# Tuning a minibinder against an ArsR family regulator

The starting design is a 64-residue minibinder that lays two helices against its target, an ArsR family transcriptional regulator from a Candidatus Bathyarchaeota archaeon. All structures and binding outcomes here are computed, not measured.

Target sequence: MRFPAASGEKAKFQVAPKKRKGSELSVFKGREARLNRAIFEILATFSPQTKRELQKKVSKRRDLRGTYYASISKRMNCLETAGYVKEVKRERIKVESRASDYELRPKAHLAMTLDSITAENLLDVATDNSASILLLAIVNAIMSDG

Starting binder: SPSKLEIFEMMKKEAIKMFNEIDKDHHHHDHDHDHDHEHYEKKLKKLALAIIALIYFAATNLPQ

Folding the sequences together gives this model.
Amino acid sequence: MRFPAASGEKAKFQVAPKKRKGSELSVFKGREARLNRAIFEILATFSPQTKRELQKKVSKRRDLRGTYYASISKRMNCLETAGYVKEVKRERIKVESRASDYELRPKAHLAMTLDSITAENLLDVATDNSASILLLAIVNAIMSDG
Amino acid sequence: SPSKLEIFEMMKKEAIKMFNEIDKDHHHHDHDHDHDHEHYEKKLKKLALAIIALIYFAATNLPQ
């Protein structure tokens, strides 16, 4: 049997602990790495989001349970200053929803993409249409953001 | 001559270096938005192309 590509290939990779051992990207290093990664993953799936909506979703993660709103607000301000997220100005019908919405900037999409590329998972990336869709979305976001 | 895996790792390291340089510029030059904005976008486009090249290289040259 020639190789691991066919048999259980995606299940094997998904079953692995998935605990990322350090990253070479500074945004995914250090004490804030888990929170930064969680925010990026949530915004990649549920864009745009308010800080409160982010706090609720972040708090559902096992390793981030109990994260306070103040922690989310401070982290989002830092990520905005570093160029990873931006405020989106949307008119909201609900008066109580005057909080700003946020979405990922292209820098965050590139960081996630680059961090996900490893020799081990490249077969999955190469055969998965989502990598192509993500790259197209990144290019489109760069053109829109500029 | 380097193996295909070694070339992949070199390309990935270069893309990571480019990314970290963009992070450094953002921290050190956030006072002047007009000119820094153009340099920032150009660096992002260059990084996006480097990542596309990395994915293409991996898809065509690493074991299947």
């Amino acid at each position: 049997m020639r190789f691991p590509a066919a048999s259980g290939e995606k299940a094997k990779f998904q079953v692995a602990p998935k605990k990322r051992k350090g990253s070479e990207l500074s945004v995914f290093k250090g004490r804030e790495a888990r929170l930064n990664r969680a925010i990026f993953e949530i915004l990649a799936t549920f864009s745009p989001q308010t800080k409160r909506e982010l706090q609720k979703k972040v708090s559902k993660r096992r390793d981030l349970r109990g994260t306070y709103y103040a922690s989310i607000s401070k982290r989002m301000n830092c990520l905005e200053t570093a160029g990873y997220v931006k405020e989106v100005k949307r008119e909201r019908i609900k008066v109580e929803s005057r909080a700003s919405d946020y979405e990922l900037r292209p820098k965050a999409h590139l960081a996630m993409t680059l961090d996900s590329i490893t020799a081990e998972n490249l077969l999955d990336v190469a055969t998965d249409n989502s990598a192509s869709i993500l790259l197209l979305a990144i290019v489109n976001a760069i053109m829109s953001d500029g | 001559s380097p193996s295909k895996l070694e070339i992949f790792e070199m390309m990935k390291k270069e893309a990571i270096k480019m990314f970290n340089e963009i992070d450094k510029d953002h921290h050190h030059h956030d006072h002047d938005h007009d000119h820094d904005h153009e340099h920032y976008e150009k660096k992002l486009k260059k990084l996006a192309l480097a990542i596309i090249a990395l994915i293409y290289f991996a898809a065509t040259n690493l074991p299947q």

On the binder's first helix, Phe8 rests on the target's Ile117–Ala119 loop and Leu122, while Phe19 sits among target Leu25, Tyr84, Lys107 and Ala111. Binder Asp23 hydrogen-bonds to target Ser26 and Tyr84 and forms a salt bridge with Lys107. On the second helix, Leu47, Ile51, Leu54 and Ile55 line up along target Leu110, Leu114 and Ile117.

Each mutant is built on, and compared with, the running best, initially this design.

## 1. F8D/L47W/I55L

Would dropping F8D/L47W/I55L mean missing a better binder?

No, drop it; predicted binding declines. The mutant cannot be placed reliably, so its contacts are unknown. Aspartate may be a poor partner for target Ile117 and Leu122, and tryptophan may crowd target Leu110, but these effects cannot be separated.

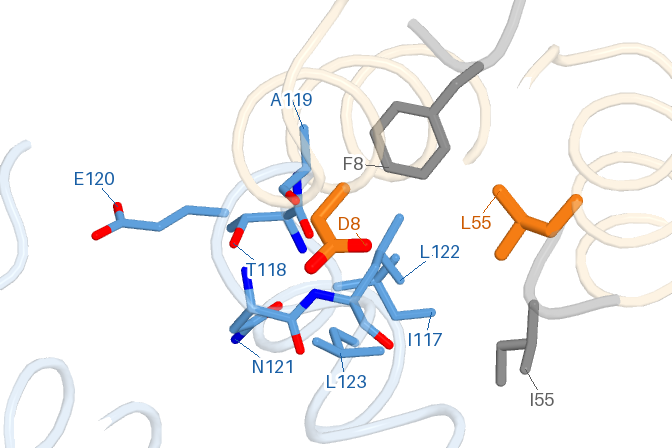
F8D and I55L, overlaid on the earlier pose near target Ile117 through Leu123, with old side chains gray, new ones orange and target residues blue. Dashes in these pictures mark polar contacts in a single prediction; the text follows the consensus of the predictions, so the two can differ.

## 2. D23T/H26I/Y40E

What is the call on D23T/H26I/Y40E: keep, cut or indifferent?

Cut; modelled binding worsens, and no dependable pose emerges. Binder His26 lay against target Ala82, and binder Tyr40 only grazed the surface. Losing binder Asp23 is a plausible cause, since threonine cannot form its salt bridge to target Lys107.

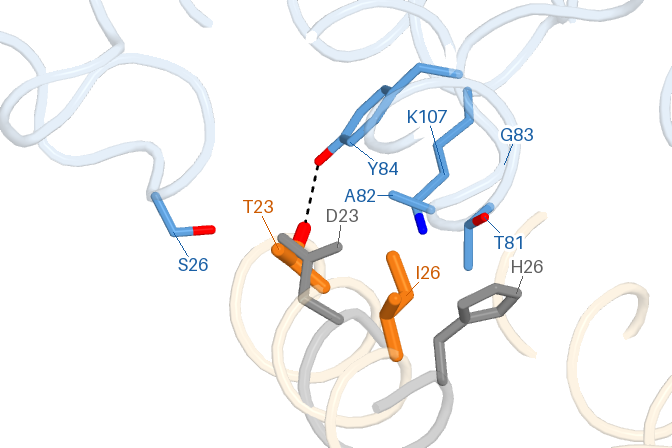
D23T and H26I, with target Ser26, Ala82, Tyr84 and Lys107.

## 3. I51P

Does I51P leave binding intact?

Yes, and predicted binding improves greatly, making this the running best. Binder Pro51 keeps isoleucine's contacts with target Leu110 and Leu114 and adds Thr113 and Leu135. The pose shifts: binder Phe19 reaches target Leu110, and binder Asn20 meets target Leu25 and hydrogen-bonds to Ser26. In exchange, binder Ala15 and Ile16 leave target Leu114, and binder Ile55 leaves target Ile117.

Proline lacks a backbone NH and usually disrupts helices. Here its compact ring, or a local bend, may let both helices settle more favorably.

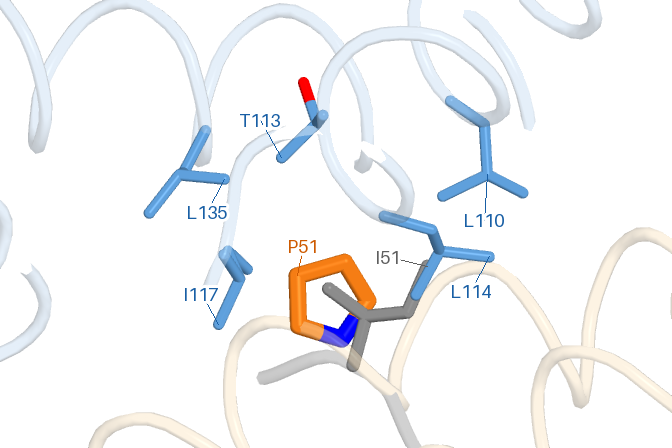
I51P among target Leu110, Thr113, Leu114, Ile117 and Leu135.

## 4. F19M/L47W/L49F

If F19M/L47W/L49F leaves the panel, is a better binder lost?

No; computed binding falls sharply, and the pose is uncertain. Binder Phe19 was nestled among target Leu25, Tyr84, Leu110 and their neighbors, where flexible methionine may replace a flat ring poorly. The larger residues at binder positions 47 and 49 could also crowd target Leu110 and Met143.

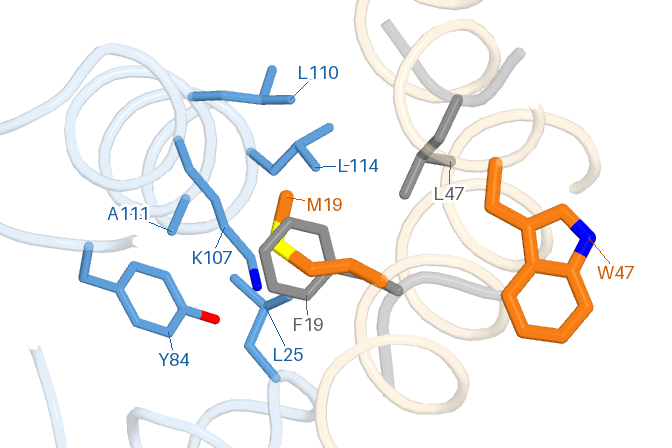
F19M and L47W, with target Leu25, Tyr84, Leu110 and Leu114.

## 5. F8W/L44F

Keep, cut or indifferent on F8W/L44F?

Cut; predicted binding is much worse. Binder Trp8 touches the same residues as phenylalanine did, and binder Phe44 adds target Pro106 to its Lys107 contact. Elsewhere, binder His26 and Tyr40 lose hydrogen bonds to target Thr81 and Lys107, while binder Lys12 gains one to the backbone of target Leu114. Extra bulk may strain the fit, but the contacts do not explain so large a drop.

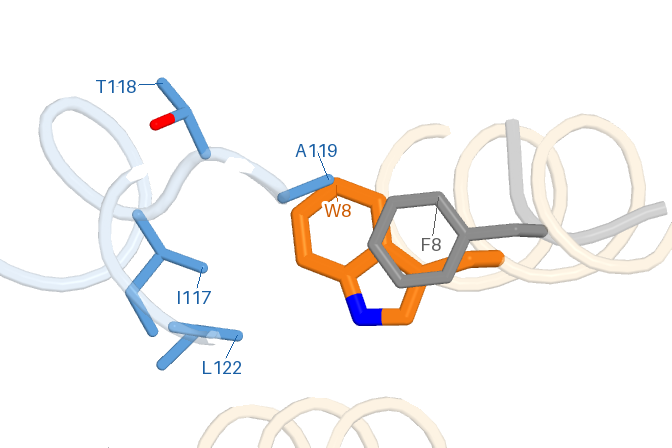
F8W beside target Ile117, Thr118, Ala119 and Leu122.

## 6. F8Y/I16N/K45W

Does binding hold up under F8Y/I16N/K45W?

No, it is severely impaired in the model, with no trustworthy pose. Tyrosine adds a hydroxyl near the target's Ile117 loop, asparagine replaces a hydrophobic contact with target Glu24 and Leu25, and tryptophan adds bulk by target Ile142 and Met143. Any of these could contribute.

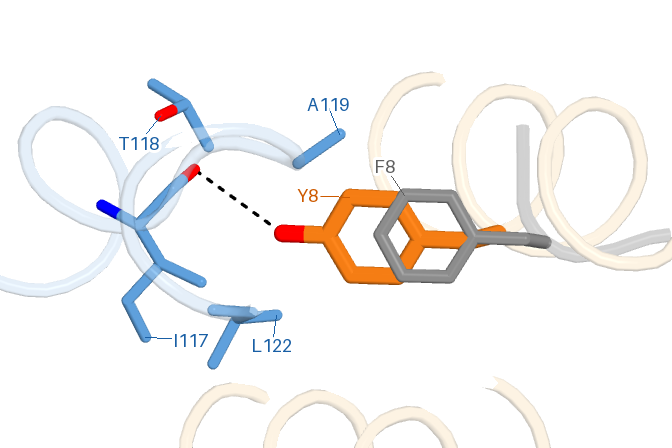
F8Y beside target Ile117, Thr118, Ala119 and Leu122.

## 7. D23N/L49I

Would setting D23N/L49I aside cost us a better binder?

No; predicted binding declines steeply, and the binder finds no clear placement. Asparagine resembles aspartate in shape but lacks its charge, so losing the salt bridge to target Lys107 is a likely cause. L49I, beside target Met143, cannot be excluded.

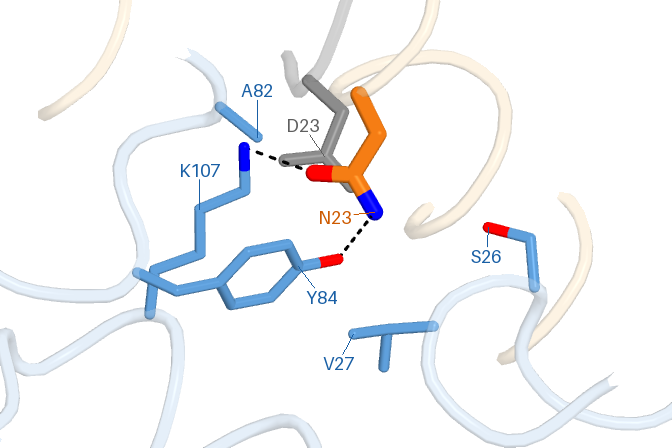
D23N, with target Ser26, Tyr84 and Lys107.

## 8. L44M

Where does L44M fall: keep, cut or indifferent?

Indifferent; computed binding is about flat, and the running best retains Leu44. Methionine, similarly sized and nonpolar, lies against target Lys107 as leucine does. The hydrogen bonds from binder His26 to target Thr81 and binder Tyr40 to target Lys107 disappear, suggesting that neither is essential.

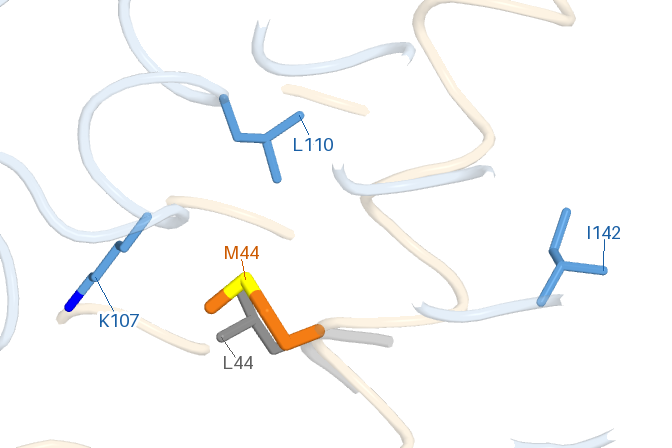
L44M near target Lys107, Leu110 and Ile142.

## 9. N20Q/L47V/I55E

Is binding preserved with N20Q/L47V/I55E?

No, it is predicted to be far weaker. Binder Gln20 retains most of asparagine's contacts, and binder Val47 still meets target Leu110. Binder Glu55, however, only brushes target Leu122, whereas isoleucine rested on both Leu122 and Leu135. The pose shifts, and binder Asp23 loses target Tyr84. A charge facing leucines may be costly, though it is not tested alone.

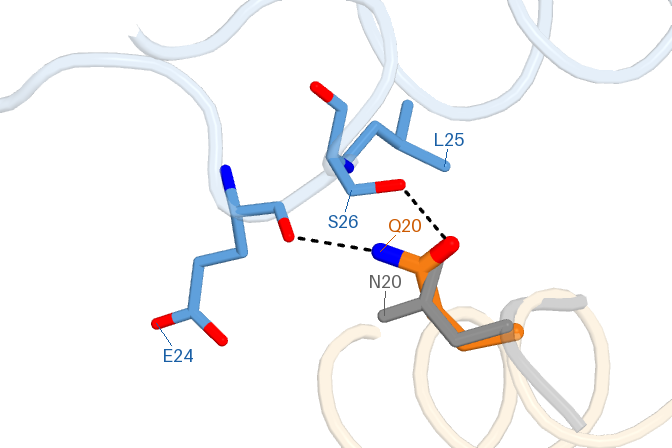
N20Q near target Glu24, Leu25 and Ser26, with the old binder overlaid on the new pose.

## 10. Y40V/L47I

Would a panel without Y40V/L47I miss a better binder?

No; modelled binding declines. Binder Val40 loses tyrosine's hydrogen bond to target Lys107 and makes no lasting contact, while binder Ile47 stays on target Leu110. L44M shed that bond harmlessly, so another factor seems involved, perhaps the lower helix preference of beta-branched side chains.

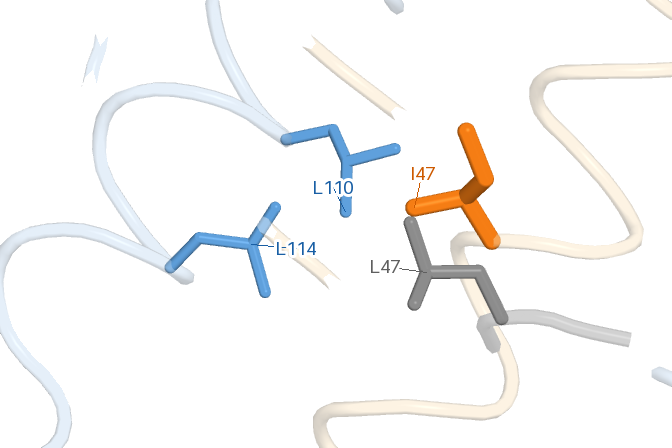
L47I beside target Leu110 and Leu114.

## 11. D23L

What is the verdict on D23L: keep, cut or indifferent?

Cut; predicted binding worsens greatly, leaving no reliable pose. Leucine can neither hydrogen-bond to target Tyr84 nor pair with the charge of target Lys107. This lone mutation is the clearest sign that the site favors aspartate's polar chemistry.

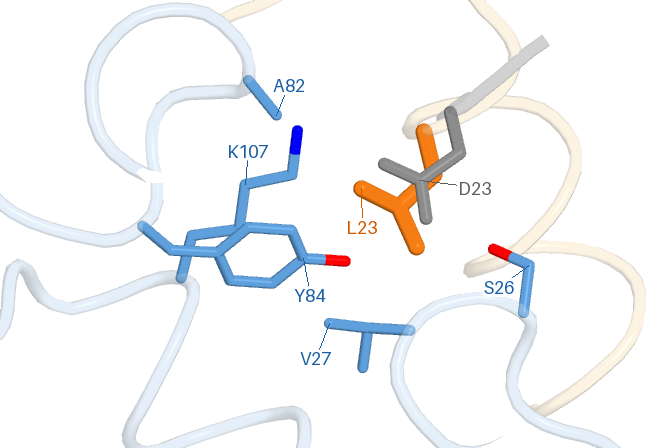
D23L, with target Ser26, Tyr84 and Lys107.

## 12. F19Y

Does F19Y leave binding intact?

No, computed binding suffers badly, and the pose is unresolved. The only addition is a hydroxyl. Binder Phe19 is surrounded by target Leu25, Tyr84, Lys107, Leu110, Ala111 and Leu114, a largely nonpolar pocket that probably lacks room or a hydrogen-bond partner for it.

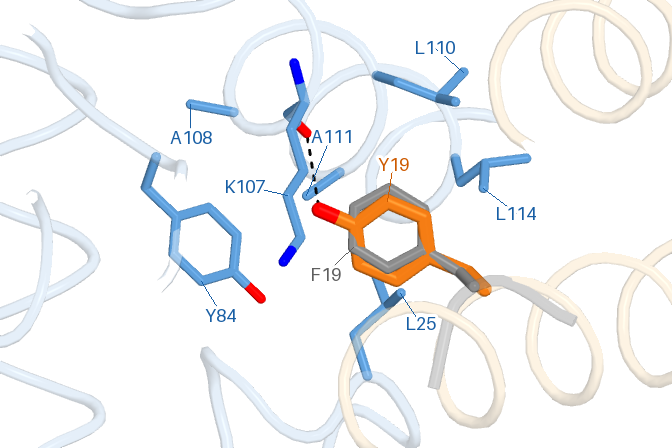
F19Y among target Leu25, Tyr84, Lys107, Leu110, Ala111 and Leu114.

## 13. D23E/A50I

Is a better binder missed by dropping D23E/A50I?

No; expected binding is far poorer, with no settled placement. Glutamate keeps the charge, but its extra carbon may misalign it with target Tyr84 and Lys107. Alternatively, isoleucine may overfill the space where binder Ala50 skimmed target Leu114.

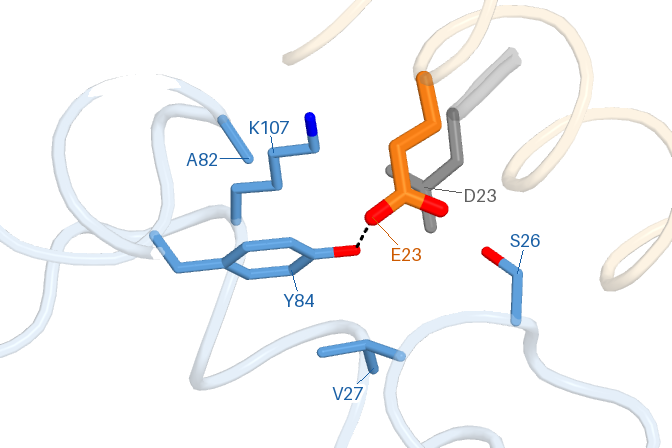
D23E, with target Ser26, Tyr84 and Lys107.

## 14. K13N/I16V

Keep, cut or indifferent on K13N/I16V?

Keep; predicted binding improves, and both mutations join I51P in the running best. Binder Val16 retains target Glu24 and Leu25 and adds Ser23 and Leu114, while binder Asn13 stays peripheral. Binder Lys12 gains hydrogen bonds to the backbone of target Leu114 and Asp115, and binder Ile55 regains target Ile117. The smaller valine may allow closer seating, though credit belongs to the pair.

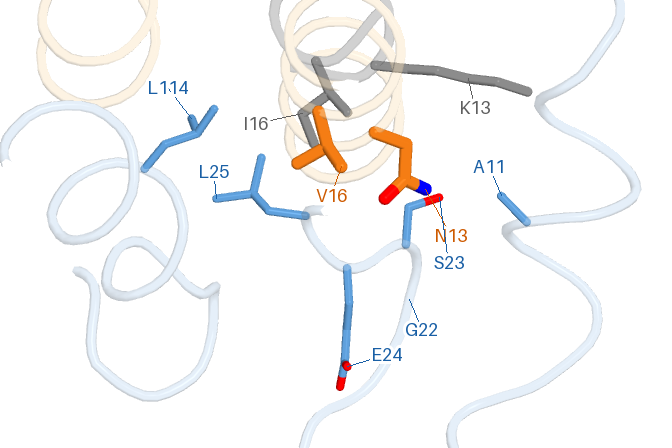
I16V and K13N, with target Gly22 through Leu25 and Leu114.

## 15. M10A/F19G

Does binding hold up under M10A/F19G?

No, modelled binding drops heavily, and no convincing pose remains. Binder Met10 had no consistent target contact, so F19G is the likelier cause. Glycine removes the ring from the pocket by target Leu25 and Tyr84 and tends to loosen helices.

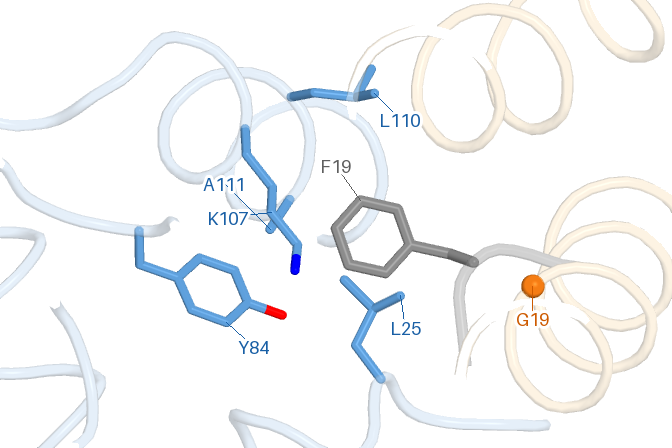
F19G overlaid on the earlier pose, with target Leu25, Tyr84, Lys107, Leu110 and Ala111.

## 16. L5K/A15L/K42R

Would leaving out L5K/A15L/K42R mean missing a better binder?

No; predicted binding is much weaker. Binder Lys5 now rests on target Ala119, binder Leu15 keeps alanine's contact with target Leu114, and binder Arg42 stays off the interface. Binder Lys12 and Ile55 both lose packing against target Ile117. Leucine's bulk might prop the helix away, but the contacts leave the cause unclear.

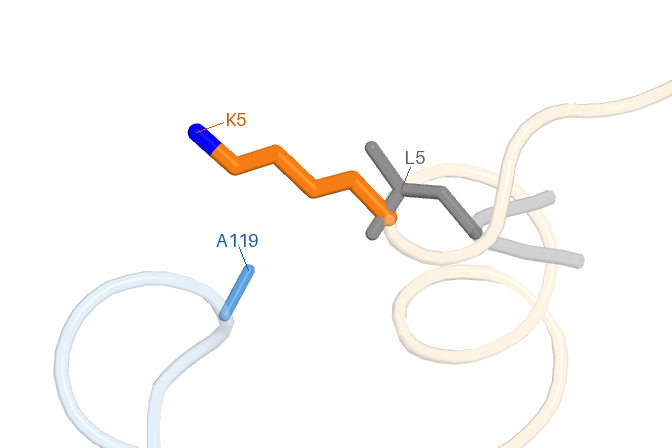
L5K beside target Ala119.

## 17. K42R/A48M/L49I

What is the call on K42R/A48M/L49I: keep, cut or indifferent?

Keep; computed binding improves, and this becomes the running best. Where binder Ala48 touched target Ile142, methionine reaches target Pro106, Leu134 and Ile138. The pose shifts, bringing binder Pro51 onto target Leu134 and taking binder Phe8 off target Leu122. Binder Arg42 and Ile49 make no persistent contact, so methionine's hydrophobic reach is the likeliest explanation, although no mutant isolates it.

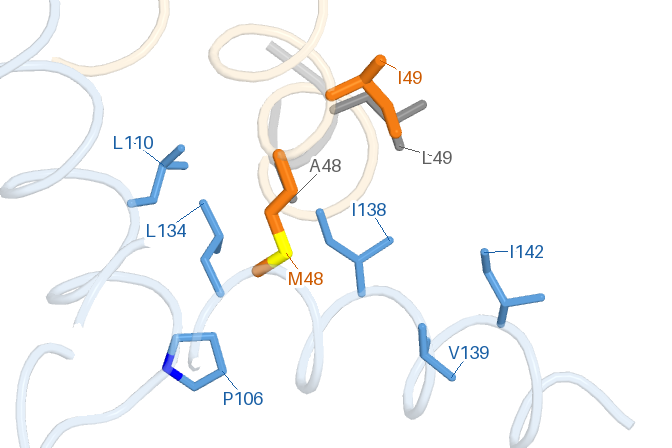
A48M and L49I, with target Pro106, Leu134, Ile138, Val139 and Ile142.

## What this target wants from a binder

The best design overall carries K13N/I16V/K42R/A48M/L49I/I51P and is predicted to bind far better than the start, with a confidently modelled interface.

Final binder: SPSKLEIFEMMKNEAVKMFNEIDKDHHHHDHDHDHDHEHYERKLKKLMIAPIALIYFAATNLPQ

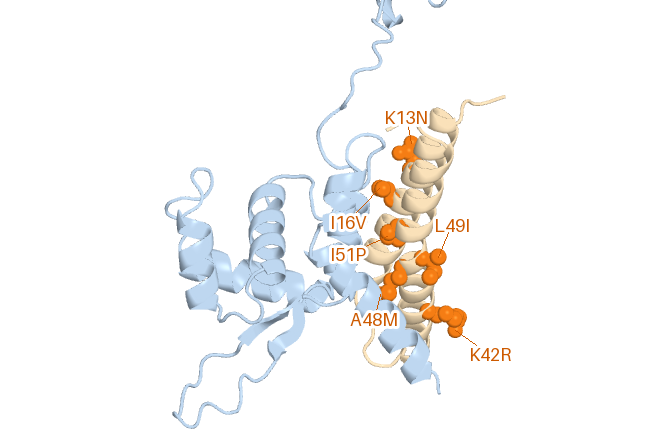
The final complex, with the target pale blue, the binder pale orange and side chains that differ from the start as orange spheres.

On the binder's first helix, the predictions favor phenylalanine at 19, in the pocket around target Leu25, Tyr84 and Leu110, and aspartate at 23, paired with target Tyr84 and Lys107. Single mutations support both. Less directly, they favor binder Phe8 on the target's Ile117 loop, a small hydrophobic residue at binder position 16, and binder Asn20 hydrogen-bonding to target Glu24 and Ser26.

On the second helix, they favor proline at 51, the largest gain, against target Leu110 and Thr113. The preferred neighbors are nonpolar: binder Leu47 on target Leu110, binder Met48 reaching target Leu134 and Ile138, and binder Ile55 on target Ile117.

The predictions argue against a hydroxyl or a missing ring at binder position 19, and against replacing Asp23. With less certainty, because the mutations came in groups, they also disfavor negative charge at binder positions 8 and 55 and extra bulk at 8, 15 and 47.